Mutating a nanobody against a response regulatory domain

The surface this nanobody covers is a mostly helical face of a response regulatory domain-containing protein from Bacteroidota, together with an adjoining strand and loops. All structures and binding outcomes here come from computation, and none is measured.

Target: MNARKKILVVDDNSIHLFLIQSILLDKNYDVTVADHPQKAVELVKQNEYHLIILDIMMPDMDGFQFLDFKNTLELNKNTPVIIVSAKTDSWSIKSAFDKGASDYITKPIENEIVVRKVRDILRKH

Starting nanobody: QVQLVESGGGLVQAGGSLRLSCAASGFTFSEVYTYWYRQAPGKEREWVAAISPKEGLTEYADSVKGRFTISRDNAKNTVYLQMNSLKPEDTAVYYCYVNDLRDYWGQGTQVTVSA

A model of the two together, with the target as the first chain:
């Protein structure tokens, strides 16, 4: 029995959330979505994920505080995180990795990039 | 308690149409993401369609785009899957699924498409 990899996608932009979700669902991943930070917090407290995809540019959520919180949980402390952001400059990207991101996706969201980065992360872990 | 009950499956000839329904108790469809999945004999369960809470954004697996439509009736607390131009490869058990804080699956409804 091959259990599908479980992926959590966190983004308050419903269009981006649904796009990433549909890309990954069509590749047979097990995808859970959270469109607000309180849901994401409850989900990571109750469920173990193989990957979290996190948009840090949300008005009501400091995505890096969410990362710090996740890292305190036995259930998800080692779960890799891909950050999604419109910022493309080298120090924003470096700052994300310094703060614990495992990879980075720049907007606009492109199908082949999402598929490749998710596959590559899941192979390492 | 949370329950999802699918209905509307049956036997239909290729090219025909069916409408599946998923009725819920214990939660409100307008507040959650809702999905249709299907599982053909000997295959893994696969995603078919999704509808978002509130605004009702929809997405579809490539294999059903243009033929299937997911929709929601909030007054009846029911989600539908309209399946048109059915093909034998659409033969499967169809499941309604909700992911809130936990996974909730219906029992499934059989769709059989004859050549």
């Amino acid at each position: 029995m091959n259990a599908r990899k479980k992926i959590l996608v966190v983004d308050d932009n419903s269009i981006h959330l649904f796009l990433i979700q549909s890309i990954l669902l069509d590749k047979n991943y097990d995808v859970t979505v959270a469109d607000h930070p309180q849901k994401a917090v409850e989900l990571v407290k109750q469920n173990e994920y193989h990957l979290i995809i996190l948009d840090i540019m949300m008005p009501d959520m400091d995505g890096f505080q969410f990362l710090d919180f996740k890292n305190t949980l036995e259930l998800n402390k080692n779960t890799p995180v891909i950050i999604v952001s419109a910022k493309t400059d080298s120090w924003s990207i470096k700052s994300a990795f310094d703060k614990g991101a495992s990879d980075y996706i720049t907007k606009p969201i492109e199908n082949e990039i999402v598929v490749r980065k998710v596959r590559d992360i899941l192979r390492k872990h | 308690q949370v329950q999802l009950v699918e209905s509307g499956g049956g036997l239909v000839q290729a090219g025909g149409s069916l409408r599946l329904s998923c009725a819920a108790s214990g939660f409100t469809f307008s507040e959650v993401y809702t999905y249709w999945y299907r599982q053909a004999p000997g295959k893994e369960r696969e995603w078919v369609a999704a509808i978002s809470p509130k605004e009702g954004l929809t997405e579809y697996a490539d294999s059903v785009k243009g033929r299937f439509t997911i929709s929601r009736d909030n007054a009846k607390n029911t989600v539908y899957l309209q399946m048109n131009s059915l093909k034998p490869e659409d033969t499967a058990v169809y499941y309604c699924y909700v992911n809130d804080l936990r996974d909730y699956w219906g029992q499934g409804t059989q769709v059989t498409v004859s050549a």

Numbering runs sequentially along each chain, not by an antibody scheme. Every mutation is in the binder and is made on the template, the best design so far.

1. Problem: In CDR1, Y33 rests on target F18 and V33, while Y35 hydrogen-bonds to target Q21 and lies against L25. CDR3's D100 grazes target K39 and L43. After Y33D, Y35F and D100N, does predicted binding go down? Solution: Yes, sharply, and no reliable complex emerges. Putting charge against a hydrophobic patch and removing Y35's hydroxyl are both plausible causes.

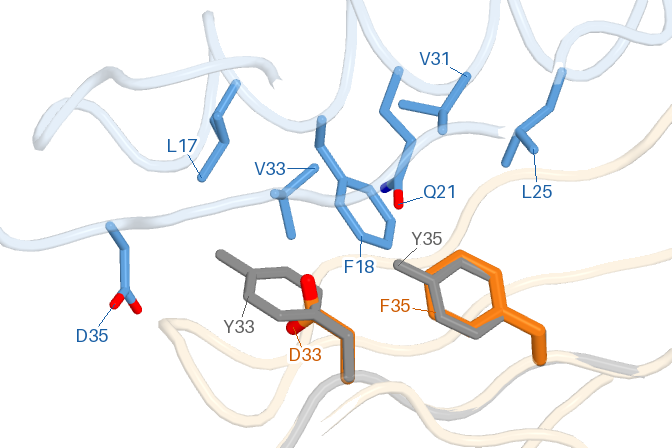
Y33D and Y35F overlaid on the template's pose near target F18, Q21, L25 and V33, with old side chains gray, new ones orange and target residues blue. Each close-up shows one of several predicted models, with close polar atoms joined by dashes; the text follows the consensus of the predictions, so the two can differ.

2. Problem: In CDR2, I51 only brushes target F18, whereas L57 presses on S14 and F18. Are I51Y and L57N predicted to be harmful or helpful? Solution: Very harmful, apparently, leaving the binder's placement uncertain. Polar asparagine may cover F18 less well than leucine.

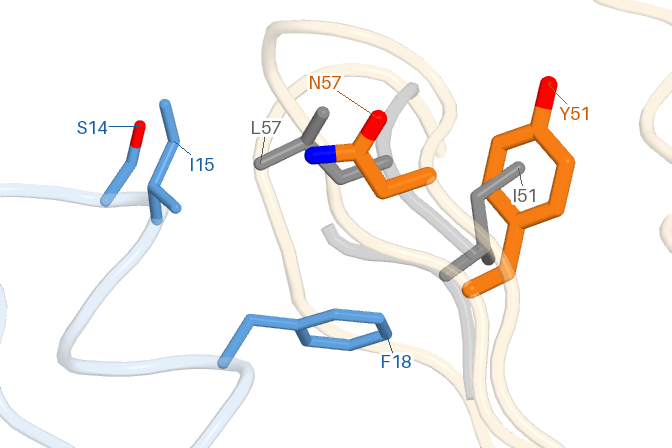
I51Y and L57N near target S14, I15 and F18.

3. Problem: Y33 and Y35 span target F18, V33, Q21 and L25. Are Y33W and Y35K harmful or helpful to the modelled complex? Solution: Very harmful; no dependable pose remains. Tryptophan may crowd the site, or lysine may replace the ring beside L25 poorly.

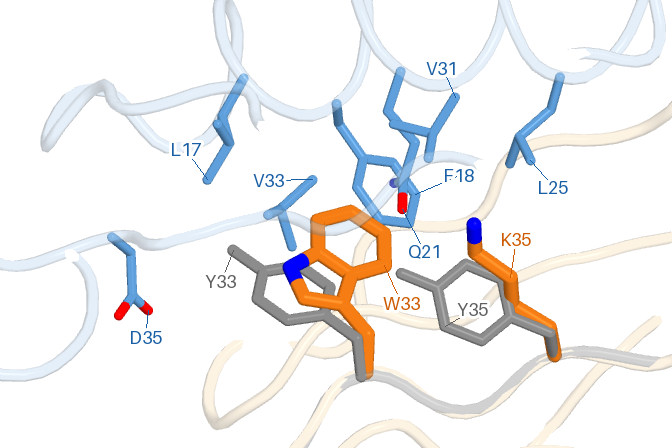
Y33W and Y35K overlaid on the template's pose near target F18, Q21, L25 and V33.

4. Problem: CDR2's E59 lies against target F18 and S22, and CDR3's L101 against L43. Does the E59S, L101Y mutant enhance predicted binding? Solution: Yes, and it becomes the template. S59 keeps F18 and hydrogen-bonds to S22. Y101 hydrogen-bonds to target H36 and lies along K39 and E42. Binder Y33 gains L17 and Q21, though W47 loses S22 and L57 loses S14. Either new hydrogen bond could contribute.

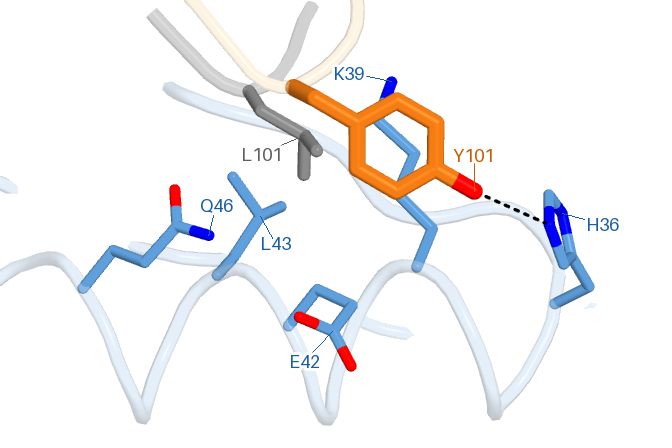
L101Y near target H36, K39, E42 and L43.

5. Problem: CDR3's N99 has a backbone hydrogen bond with target K39, and Y101 bonds to H36. After N99T and Y101L, does predicted binding go down? Solution: Yes. T99 makes no lasting contact, and L101 returns to target L43. Losing both polar links probably loosens the loop's hold.

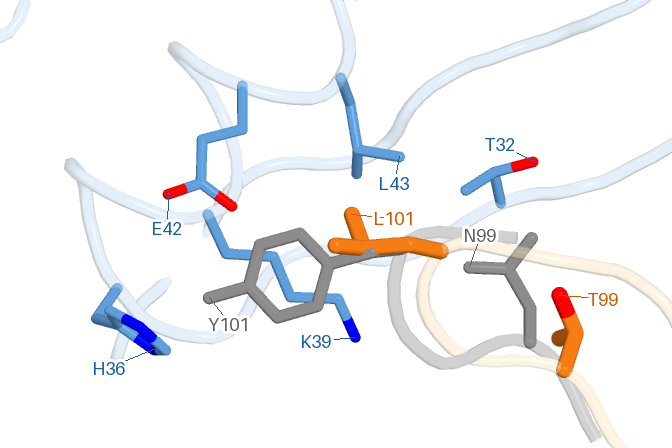
N99T and Y101L near target T32, H36, K39 and L43.

6. Problem: I51 skims target F18, L57 now covers I15 and F18, and N99 bonds to K39. Are I51Y, L57Y and N99E predicted to be harmful or helpful? Solution: Very harmful, apparently, with no trustworthy complex. Added bulk in CDR2 or added charge in CDR3 could be responsible.

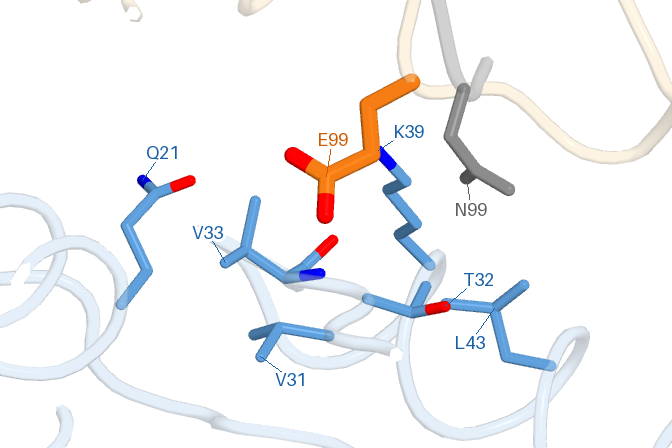
N99E overlaid on the template's pose near target T32, V33 and K39.

7. Problem: CDR2's T58 hardly reaches target F18, and N99 bonds through backbone to K39. Are T58E and N99Q harmful or helpful to the modelled complex? Solution: Helpful, and both enter the template. E58 stays peripheral, while Q99 rests on target T32 and hydrogen-bonds to K39 and the V33 backbone. Binder W47 regains S22. Glutamine's extra reach is the likelier explanation, though it is not tested alone.

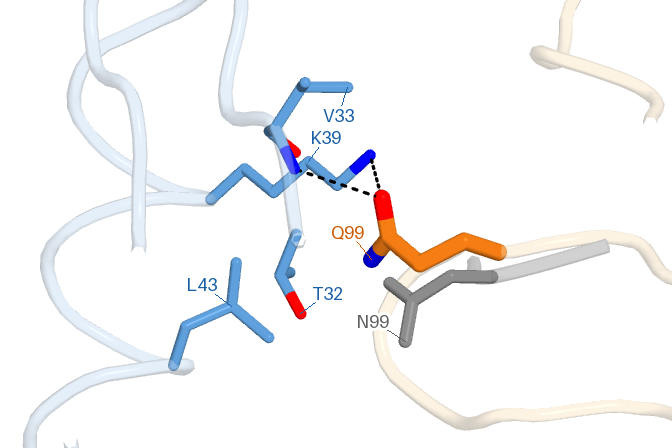
N99Q near target T32, V33 and K39.

8. Problem: E58 grazes target F18; Y101 bonds to H36 and lines K39 and E42. Does the E58Y, Y101F mutant enhance predicted binding? Solution: No, it reduces it. Y58 remains marginal. F101 keeps the packing but cannot bond to H36, and binder Q99 loses its K39 bond. The tyrosine hydroxyl probably matters.

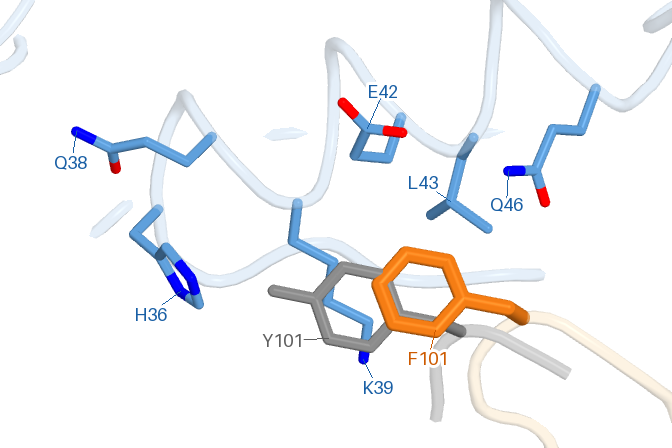
Y101F near target H36, K39 and E42.

9. Problem: I51 brushes target F18, and Q99 engages T32, V33 and K39. After I51M and Q99E, does predicted binding go down? Solution: Yes, steeply, and the pose becomes unreliable. Glutamate might seem to suit K39, but it lacks the amide's hydrogen-bond donor, which the V33 backbone may need. I51M could also contribute.

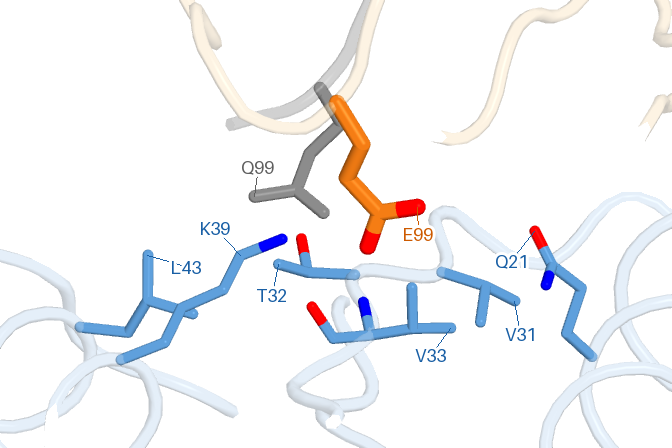
Q99E overlaid on the template's pose near target T32, V33 and K39.

10. Problem: Y33 sits on target L17, F18 and V33, and L57 on I15 and F18. Are Y33F and L57I predicted to be harmful or helpful? Solution: Neither, apparently, so the template stays. Both keep their contacts, F33 adding target D35 and I57 adding S14. Hydrophobic packing seems sufficient here, without the hydroxyl at 33.

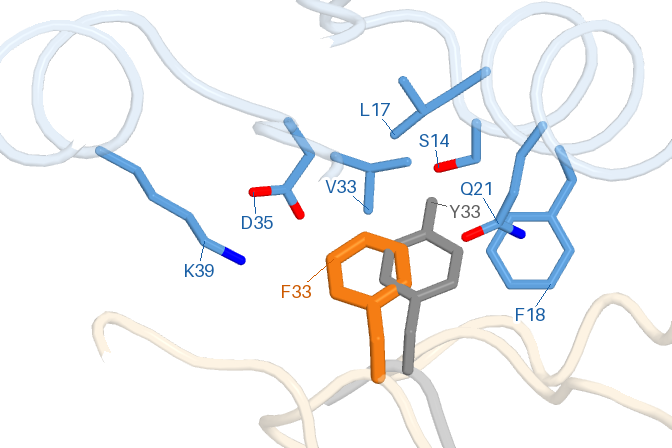
Y33F near target L17, F18, V33 and D35.

11. Problem: L57 covers target I15 and F18, Q99 bonds to V33 and K39, and Y101 to H36. Are L57F, Q99S and Y101L harmful or helpful to the modelled complex? Solution: Very harmful. F57 keeps leucine's contacts, but S99 and L101 scarcely reach the target, and binder W47 loses S22. A new salt bridge from binder D100 to K39 seemingly cannot offset the lost CDR3 hydrogen bonds.

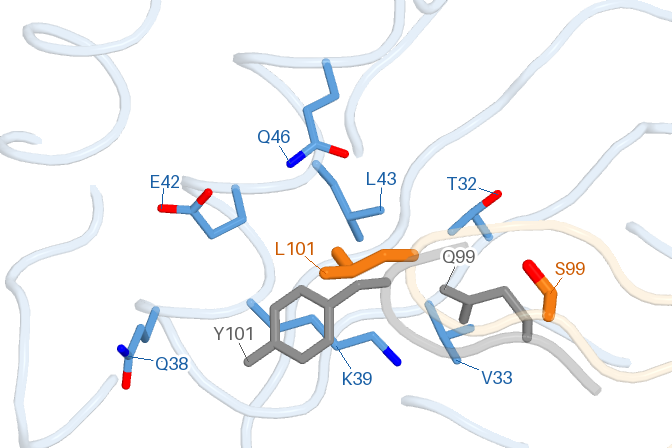
Q99S and Y101L near target T32, V33, K39 and E42.

12. Problem: Y33 contacts target L17, F18 and V33, Y35 holds Q21 and L25, and I51 skims F18. Does the Y33L, Y35N, I51L mutant enhance predicted binding? Solution: No, it greatly reduces it. L33 retains only F18, N35 just grazes L25, and L51 stays marginal. Binder W47 loses S22 and Q99 loses its K39 bond. The smaller CDR1 side chains probably underfill the interface.

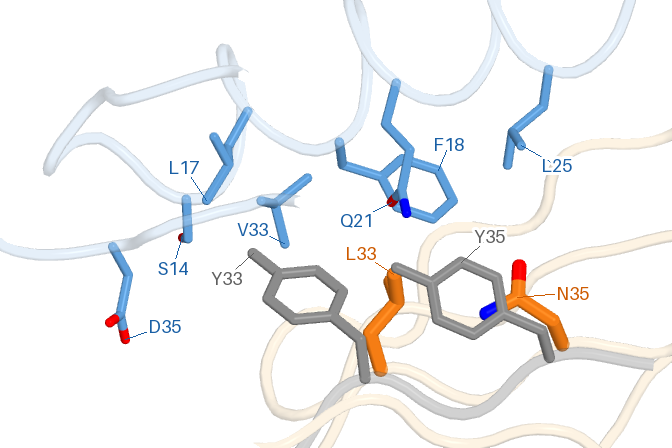
Y33L and Y35N near target L17, F18, Q21, L25 and V33.

13. Problem: Y33 and CDR2's S52 both rest on target F18, while D100 brushes K39 and L43. After Y33F, S52G and D100G, does predicted binding go down? Solution: Yes, by a lot. F33 keeps its packing, but both glycines make only glancing contact. Binder E55 loses its bond to S14, and Q99 and Y101 lose their hold on K39. Y33F is tolerated in mutant 10, so glycine flexibility is the likelier cause.

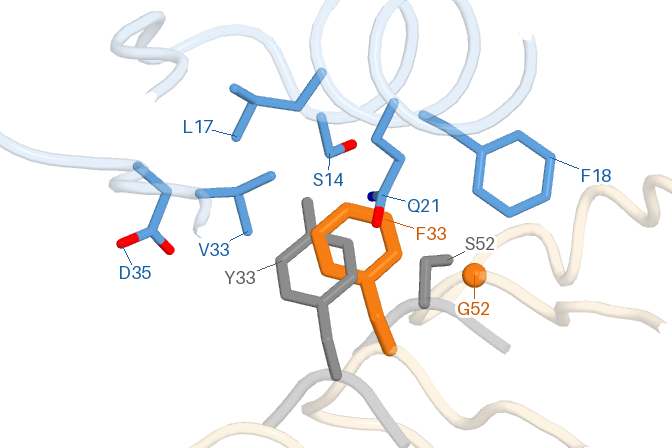
Y33F and S52G near target S14, L17, F18 and V33.

14. Problem: S52 and S59 flank target F18, S59 bonds to S22, and Q99 engages T32, V33 and K39. Are S52L, S59V and Q99Y predicted to be harmful or helpful? Solution: Very harmful, apparently; no convincing complex forms. Larger side chains may not fit, and valine cannot make serine's side-chain hydrogen bond.

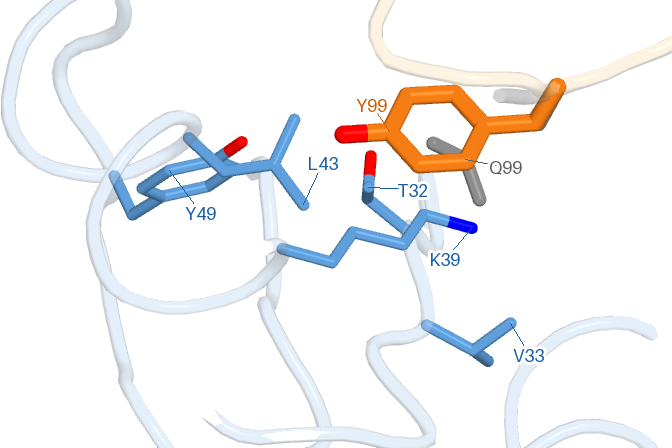
Q99Y overlaid on the template's pose near target T32, V33 and K39.

15. Problem: Q99 bonds to target V33 and K39, and Y101 to H36. Are Q99N and Y101L harmful or helpful to the modelled complex? Solution: Harmful. These starting residues just rest on target T32 and L43, respectively. Their shorter reach likely explains the missing hydrogen bonds.

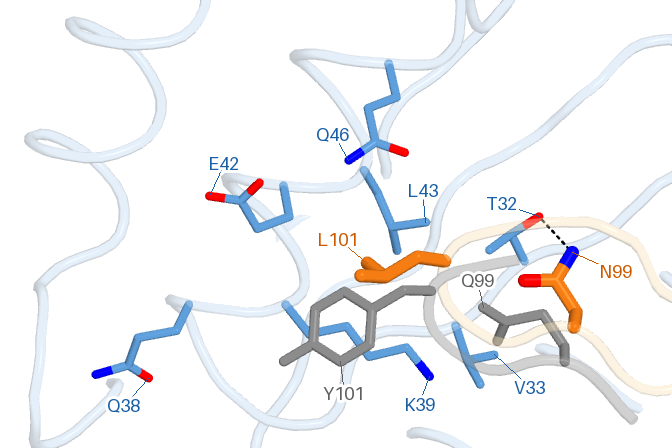
Q99N and Y101L near target T32, V33, K39 and L43.

16. Problem: CDR2's E55 hydrogen-bonds to target S14, and Y101 meets H36, K39 and E42. Does the E55D, Y101E mutant enhance predicted binding? Solution: No, it reduces it. D55 keeps the bond, but E101 has no persistent contact, perhaps because target E42 repels it. Binder Y33 also loses L17, and Q99 its K39 bond.

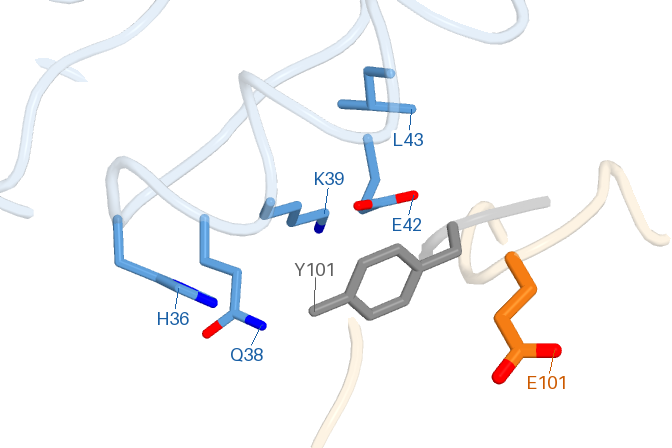
Y101E near target H36, K39 and E42.

17. Problem: Y33 lies on target L17, F18 and V33, I51 grazes F18, and CDR3's D103 has no regular target contact. After Y33F, I51F and D103P, does predicted binding go down? Solution: No, it goes up instead, and this mutant becomes the template. Contacts at the mutated positions are unchanged and do not explain the gain. Elsewhere, binder E55 reaches I15 and D100 forms a salt bridge with K39, while W47 loses S22 and Q99 its K39 bond. The mutations may act indirectly on loop shape.

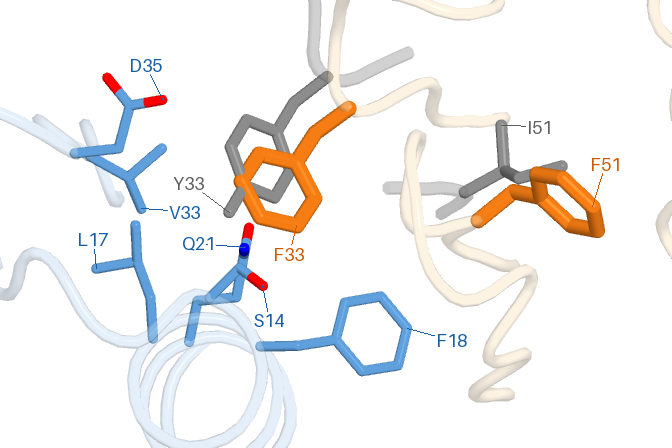
Y33F and I51F near target L17, F18 and V33.

The best design overall is mutant 17, which carries Y33F, I51F, T58E, E59S, N99Q, L101Y and D103P. Its interface is modelled with confidence, and its predicted binding is far better than the starting nanobody's.

Final nanobody: QVQLVESGGGLVQAGGSLRLSCAASGFTFSEVFTYWYRQAPGKEREWVAAFSPKEGLESYADSVKGRFTISRDNAKNTVYLQMNSLKPEDTAVYYCYVQDYRPYWGQGTQVTVSA

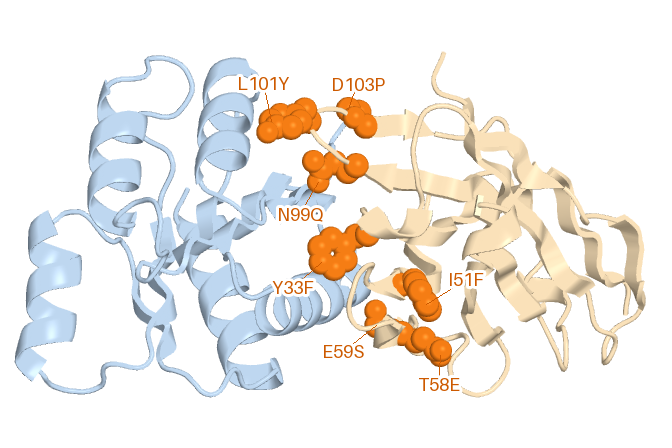
The whole final complex, with the target pale blue, the binder pale orange and side chains that differ from the start as orange spheres.

The predictions favor a binder that encloses target F18, with phenylalanine or tyrosine at 33, leucine or isoleucine at 57, and serines at 52 and 59, the latter bonding to target S22. They favor tyrosine at 35 for target Q21 and L25, and an acidic residue at 55 for S14. In CDR3 they favor glutamine at 99 for the V33 backbone, aspartate at 100 beside K39, and tyrosine at 101 reaching H36. Framework residues E44 and R45 hold target R4, and W47 covers L25 and D26, though these are never varied.

Changes to avoid, judging from mutants that always combine several, are shrinking the CDR1 rings, glycines at 52 and 100, glutamate or short side chains at 99, and losing the tyrosine at 101.